Engineer: This site on a ferredoxin family protein from Chloroflexota sets exposed hydrophobic loops beside a basic helix, so a minibinder must accommodate both oily and charged surfaces.

Target: MSARDDVLPGLEEKYQLYLGIPRHLIPWHPTIDPEKCVGCKECIKFCHDTVYAYDKDKRKVYVANPWHCQVYCQSCTHACNKDAITFPDRREVKARIRELRAQYPPA

Starting binder: GKKRKKKMEKFKKKMKKKIKKKMKKMFEKMRKRGRLNREFDRKFRKLNRNMEKTDDGNPMDAALGAFEDALEEGNVELMFIALEMMLRLMR

In silico complex, binder last:
């Protein structure tokens, strides 16, 4: 099965694949707790991959581009003073990647 | 603030040290298996130089994780892809 046949339309080319696996099949991205987020925008300023955006109506940050998040990256947790950002367990995601590799073997 | 900036710098320093240690182990594994060639060695040396120079809060965990995953696959082409990813992330 070719990874190119399973890409996500509308996702920029540089974000499409993780080591030959379609990026959107890998469950790695931040989650923001809206009860803790105060809308300070530090995570938006920190992230070079534009994962986050600001909701003017709610005055809170949300995850606009989850698949822009680099797999295993969670450095933005250090930019959030309210501990509103969480990530999946790295070991669970790693196990999922091993399963996906069977479906998308390296070239 | 100043306290948050200091905390972030402390985090970057810890991560850089951890990544260097892990990369040394992985490089030694590849060397022992005789899988290194001149192109890979050249790119690996460039990565080490970039790591010494970089001080951004860029995702060093992502770079390390990509290299670990590629190494576990044992596929040389994936190793080159992961190395290129790390070079981009640590410019």
């Amino acid at each position: 099965m070719s990874a190119r046949d399973d890409v996500l339309p509308g996702l920029e080319e540089k974000y499409q694949l993780y080591l030959g696996i379609p990026r959107h099949l890998i469950p790695w991205h931040p989650t923001i707790d809206p009860e803790k987020c105060v809308g300070c925008k530090e995570c938006i300023k920190f992230c070079h991959d534009t994962v986050y955006a600001y909701d003017k109506d709610k005055r809170k940050v949300y995850v606009a581009n989850p698949w822009h998040c680099q797999v295993y990256c969670q450095s933005c947790t250090h930019a959030c003073n309210k501990d509103a950002i969480t990530f999946p367990d790295r070991r669970e995601v790693k196990a999922r990647i091993r399963e996906l590799r069977a479906q998308y073997p390296p070239a | 603030g100043k306290k948050r900036k200091k905390k972030m710098e402390k985090f970057k320093k810890k991560m850089k040290k951890k990544i260097k240690k892990k990369m040394k182990k992985m490089f030694e594994k590849m060397r022992k298996r005789g899988r290194l060639n001149r192109e890979f060695d050249r790119k690996f040396r460039k990565l080490n130089r970039n790591m010494e120079k970089t001080d951004d809060g860029n995702p060093m965990d992502a770079a390390l994780g990509a290299f670990e995953d590629a190494l576990e696959e044992g596929n040389v082409e994936l190793m080159f892809i992961a190395l290129e990813m790390m070079l981009r992330l640590m410019r």

Analyst: Every structure and binding effect here, however plausible, is computed rather than measured.

Engineer: Binder R4 rests against target N81. Assuming R4L were built, would it beat the start?

Analyst: Probably not; it would fall short. Leucine finds no steady partner, suggesting that arginine's reach or polarity matters.

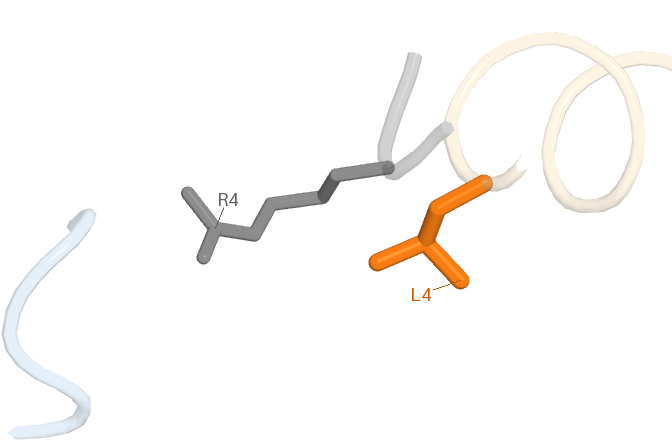
R4L, with the old side chain gray and the new orange; target residues, otherwise blue, are too distant to appear. In every panel, a dashed line is a polar contact in that particular model; the text follows the consensus of the predictions, so the two can differ.

Engineer: Binder G57 grazes target F46 and S75, D69 engages Y18, Y72 and K94, E73 pairs with R101, and M85 meets Y18. Is G57V+D69A+E73Q+M85W neutral for binding?

Analyst: No, it is predicted to be very detrimental, with no reliable placement. Removing two salt bridges may contribute.

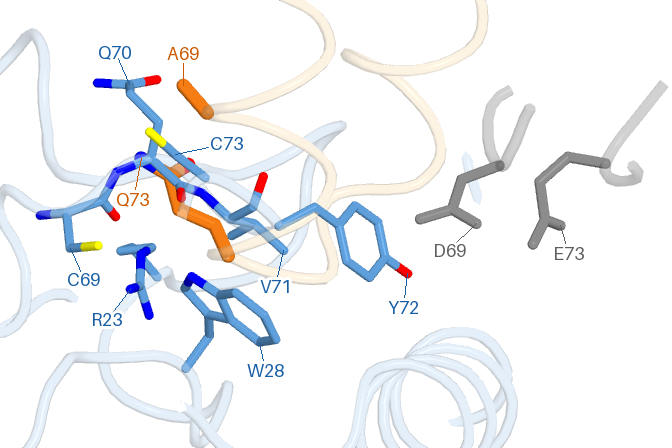
D69A and E73Q on the earlier pose, with target Q70, Y72 and C73.

Engineer: Binder K7 has no steady contact, E72 and E73 pair with target K94, R98 and R101, and L89 touches Q70. What happens to affinity with K7L+E72R+E73A+L89M?

Analyst: Predicted affinity falls steeply, and the pose is uncertain. Losing acids opposite a basic helix is a plausible cause.

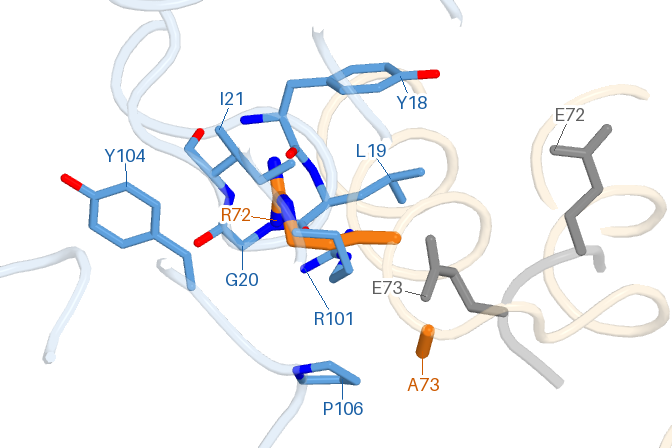
E73A and E72R on the earlier pose, with target L19, R101 and P106.

Engineer: Binder A62 touches target C73, while E68 and D69 share target K94. Describe the change from A62F+E68D+D69V.

Analyst: Predicted affinity drops sharply, without a credible complex. Crowding or lost polar bonds could be responsible.

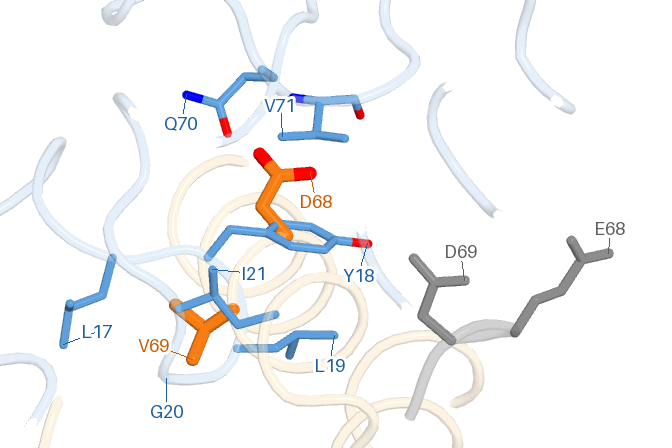
D69V and E68D on the earlier pose, with target Y18, L19 and Q70.

Engineer: If we swap in only A62I, beside target C73, does the binder hold on differently?

Analyst: Yes, it loses much of its predicted hold and has no dependable pose. The position probably lacks room for isoleucine.

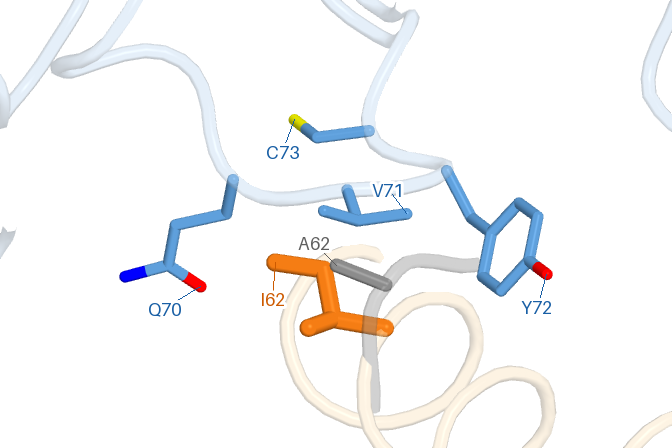
A62I with target Q70, V71, Y72 and C73.

Engineer: Binder F11 meets target H78, G57 skims F46 and S75, D61 pairs with R90, and L78 covers L19 and P106. Would F11H+G57V+D61E+L78V beat the start?

Analyst: Probably not; it would fall far short. With no trustworthy structure, the cause stays unclear.

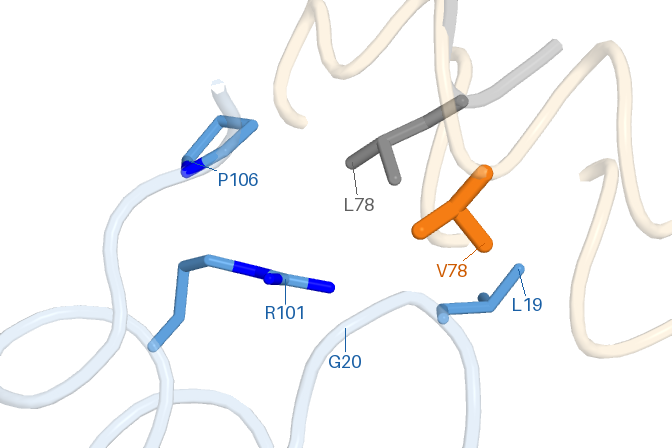
L78V on the earlier pose, with target L19, R101 and P106.

Engineer: Binder M8 lies against target F46 and H78, F11 against H78 and L89 against Q70, while G57 hardly engages. Is M8K+F11L+G57L+L89R neutral?

Analyst: Yes, neutral in the prediction, so the start remains the working design. Binder R89 forms a salt bridge with target D49 and a hydrogen bond to Q70, perhaps offsetting the contacts lost at the other three positions.

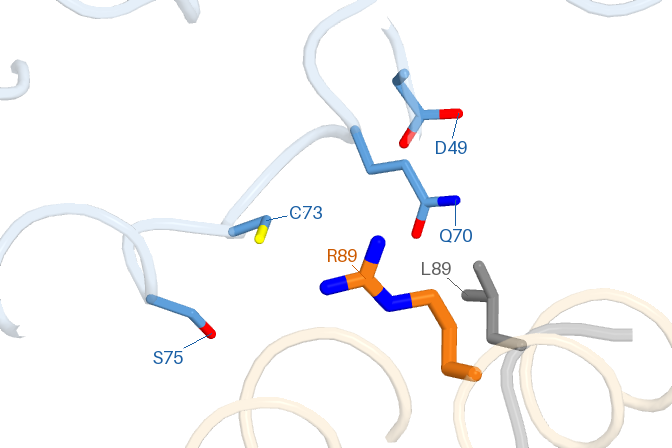
L89R with target D49 and Q70.

Engineer: Binder F11 touches target H78, N58 brushes S75, and D61 pairs with R90. What happens with F11M+N58Q+D61E?

Analyst: Predicted affinity rises, and this becomes the working design. Binder M11 keeps target H78, Q58 has no steady partner, and E61 makes only glancing contacts. These changes don't explain the gain.

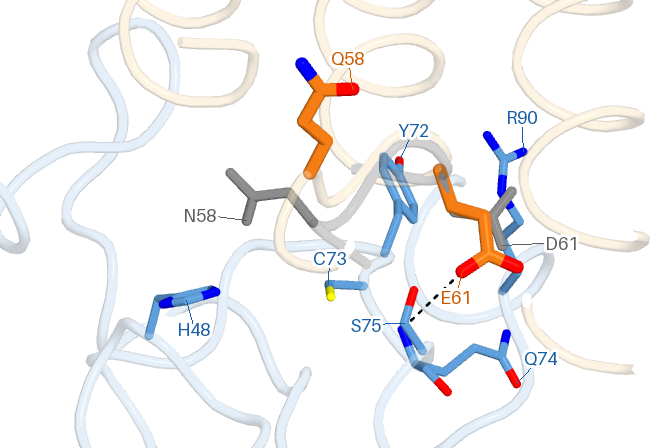
D61E and N58Q with target Q74, S75 and R90.

Engineer: Binder M8 covers target F46 and H78, E61 sits near S75, E72 pairs with K94 and R98, and M85 meets Y18. Describe the effect of M8W+E61A+E72Q+M85E.

Analyst: Predicted affinity falls heavily, leaving the placement unresolved. Added bulk, lost salt bridges or a charge against tyrosine might each contribute.

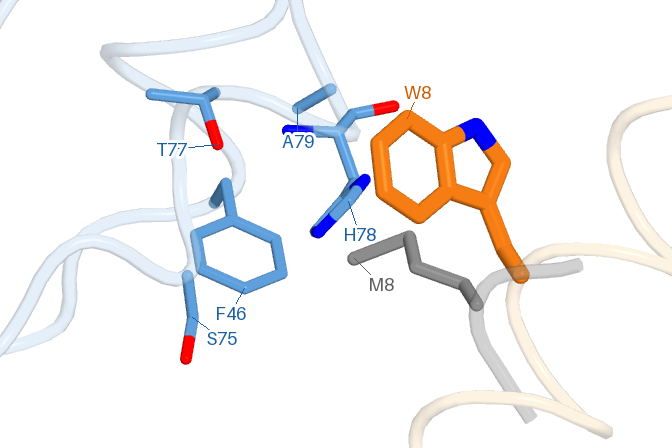
M8W on the earlier pose, with target F46 and H78.

Engineer: Binder I81 leans on target L19. Does swapping in I81M change the hold?

Analyst: Yes, it is predicted to hold better, and the mutation is kept. Methionine still meets target L19, where its flexible, unbranched chain may fit more comfortably.

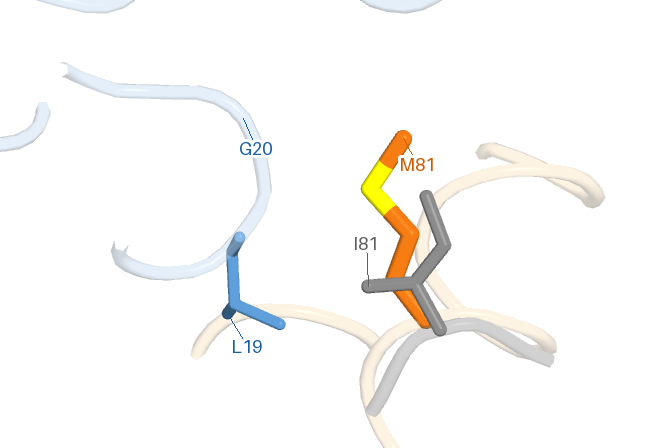
I81M with target L19 and G20.

Engineer: Binder E61 only skims target Y72 through S75. Would E61Q beat the working design?

Analyst: Probably not; it would fall far short. Binder Q61 touches target C73 and D56 gains H48, but R4, M8 and A62 each lose a contact. Since glutamine is similar in size, the missing charge probably matters.

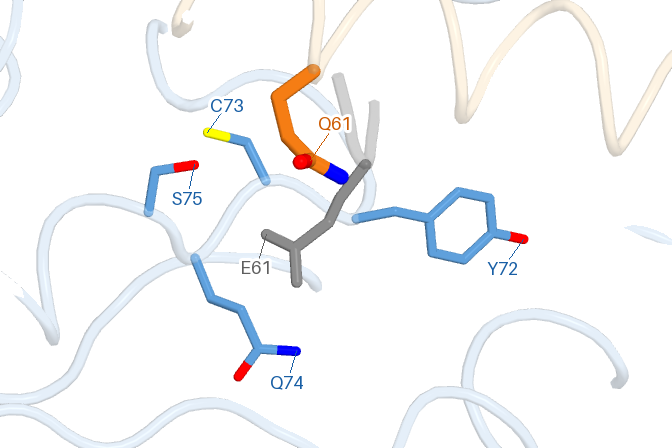
E61Q with target Y72, C73, Q74 and S75.

Engineer: Binder A62 touches target C73, D69 and E72 pair with the basic helix, and A82 grazes target L19. Is A62L+D69K+E72Y+A82M neutral?

Analyst: No, it is computed to be highly detrimental, with no convincing pose. Crowding and repulsion from target K94 are possible reasons.

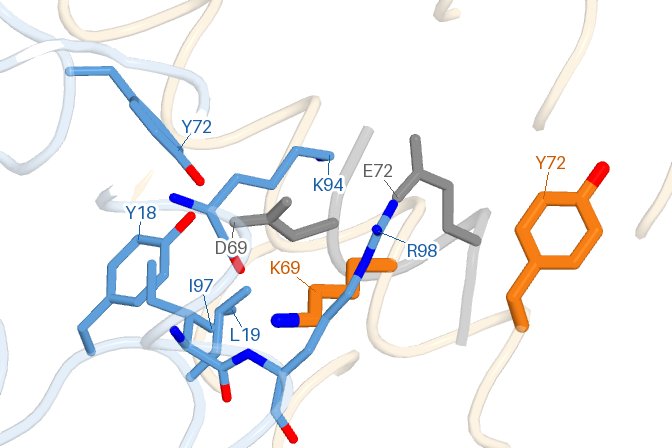
D69K and E72Y on the earlier pose, with target Y72, K94 and R98.

Engineer: Binder loop residue D56 brushes target F46. What happens with D56N?

Analyst: Predicted affinity falls, although asparagine hydrogen-bonds to target H48. The negative charge may be worth more than that bond.

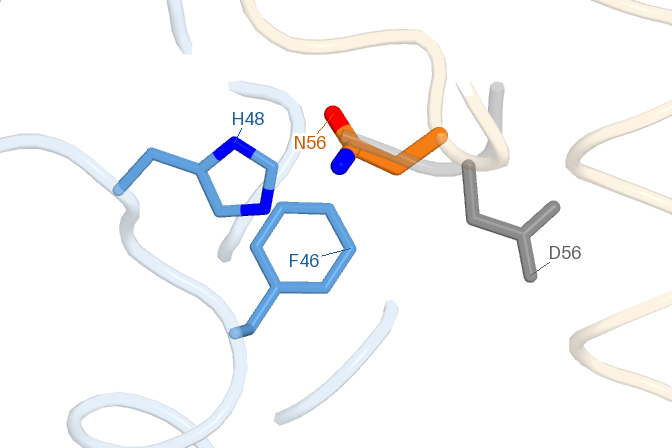
D56N with target F46 and H48.

Engineer: Binder E61 skirts target Y72 through S75, N75 touches P106, and M85 meets Y18. Describe the change from E61Q+N75S+M85Q.

Analyst: Predicted affinity falls. All three new residues make only faint contact, and binder M8 and A62 lose target H78 and C73. That echoes E61Q alone, making it the likely culprit.

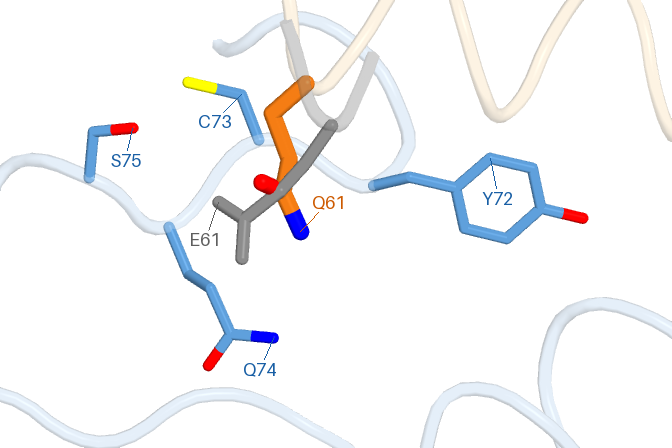
E61Q with target Y72 through S75.

Engineer: Binder D69 hydrogen-bonds to target Y18 and Y72 and pairs with K94. Does D69V alone change the hold?

Analyst: Yes, the predicted hold weakens. Valine nestles against target L19, Y72 and I97, but that apparently cannot replace the polar network.

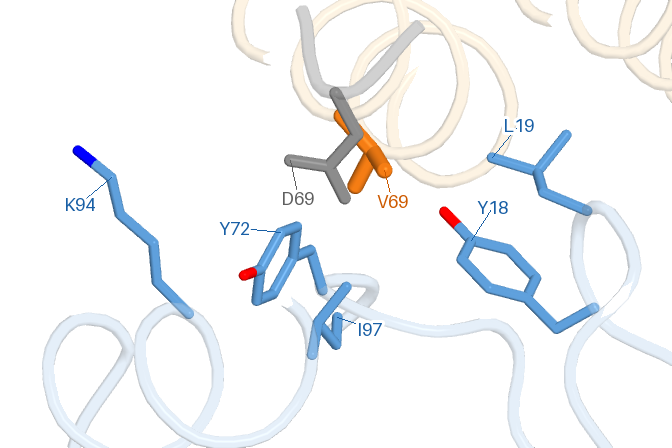
D69V with target Y18, Y72, K94 and I97.

Engineer: Binder G57 now grazes target H48, N75 touches P106, L78 meets L19, R101 and P106, and M85 meets Y18. Would G57V+N75S+L78V+M85Q beat the working design?

Analyst: Most likely, yes, and all four carry forward. Binder V57 and Q58 settle against target F46, and E61 bonds to the target S75 backbone. Binder V78 retains target L19 and P106, and Q85 retains Y18, while binder S75 loosens. Better loop seating may help, but this round isolates no mutation, and G57V also appears in two losing combinations.

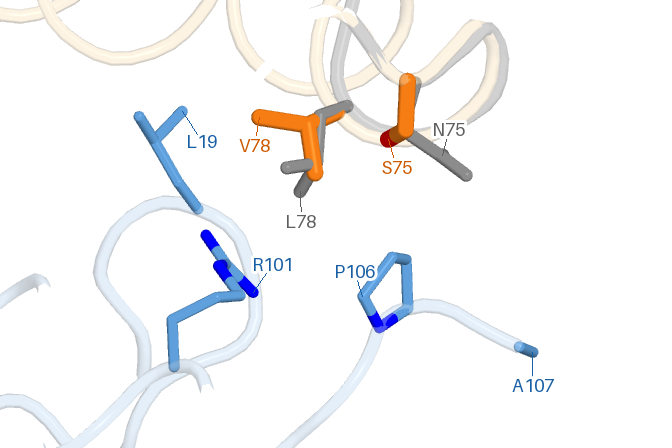
L78V and N75S with target L19, R101 and P106.

Engineer: Binder M11 meets target H78, A70 brushes L19, E72 pairs with R98, and Q85 touches Y18. Is M11Y+A70I+E72Q+Q85M neutral?

Analyst: Yes, predicted neutral, so it isn't kept. The salt bridge to target R98 disappears while binder E68 gains one to K94, possibly compensating.

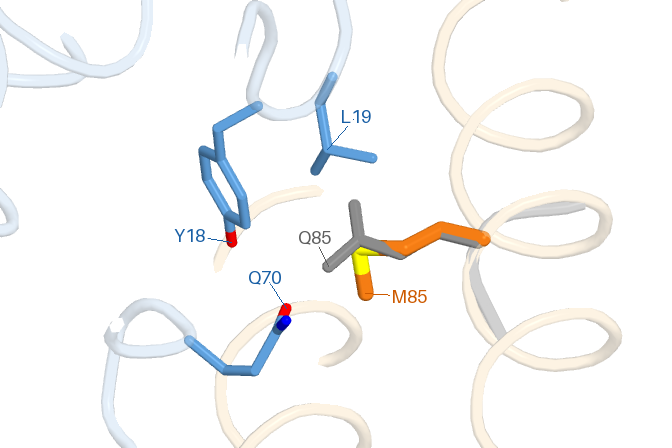
Q85M with target Y18, L19 and Q70.

Engineer: Binder E61 bonds to target Q74 and S75, D69 to Y18, Y72 and K94, and E77 to A107, while A82 grazes L19. What happens with E61M+D69V+E77Y+A82L?

Analyst: Predicted affinity plunges, and no reliable pose emerges. Removing three hydrogen-bonding acids probably costs too much.

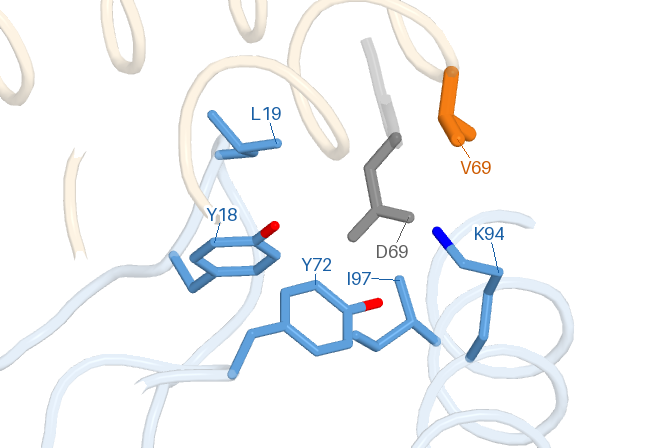
D69V on the earlier pose, with target Y18, Y72 and K94.

Engineer: Which design is best overall?

Analyst: The one carrying F11M+G57V+N58Q+D61E+N75S+L78V+I81M+M85Q, predicted to bind far better than the start: GKKRKKKMEKMKKKMKKKIKKKMKKMFEKMRKRGRLNREFDRKFRKLNRNMEKTDDVQPMEAALGAFEDALEEGSVEVMFMALEQMLRLMR

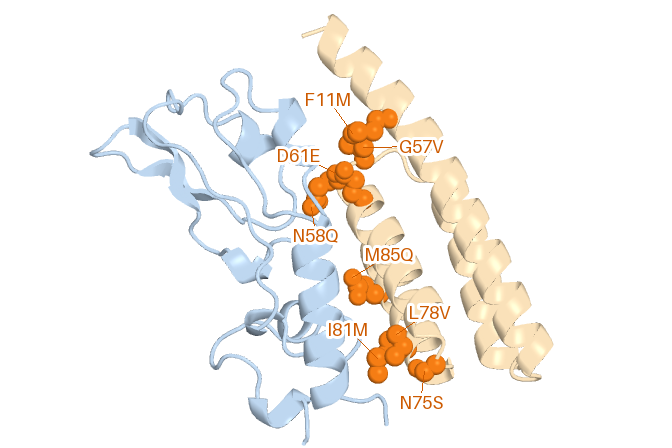
The final complex, with the target pale blue, the binder pale orange and changed side chains as orange spheres.

Engineer: What does this target want from a binder?

Analyst: The predictions favor acids along the binder's third helix. E61 hydrogen-bonds to target Q74 and S75, and D69 ties together target Y18, Y72 and K94. Single mutations support both, along with loop residue D56 beside target H48. Binder E68, E72 and E73 pair with target R90, R98 and R101, though their separate contributions are untested.

Around these, the predictions favor moderately sized hydrophobic side chains: binder M8, M11 and V57 on the target's F46 and H78 patch, and V78 and flexible M81 on target L19. They argue against enlarging binder A62, replacing R4 with leucine, or neutralizing binder positions 56, 61 and 69, even when the replacement makes new contacts.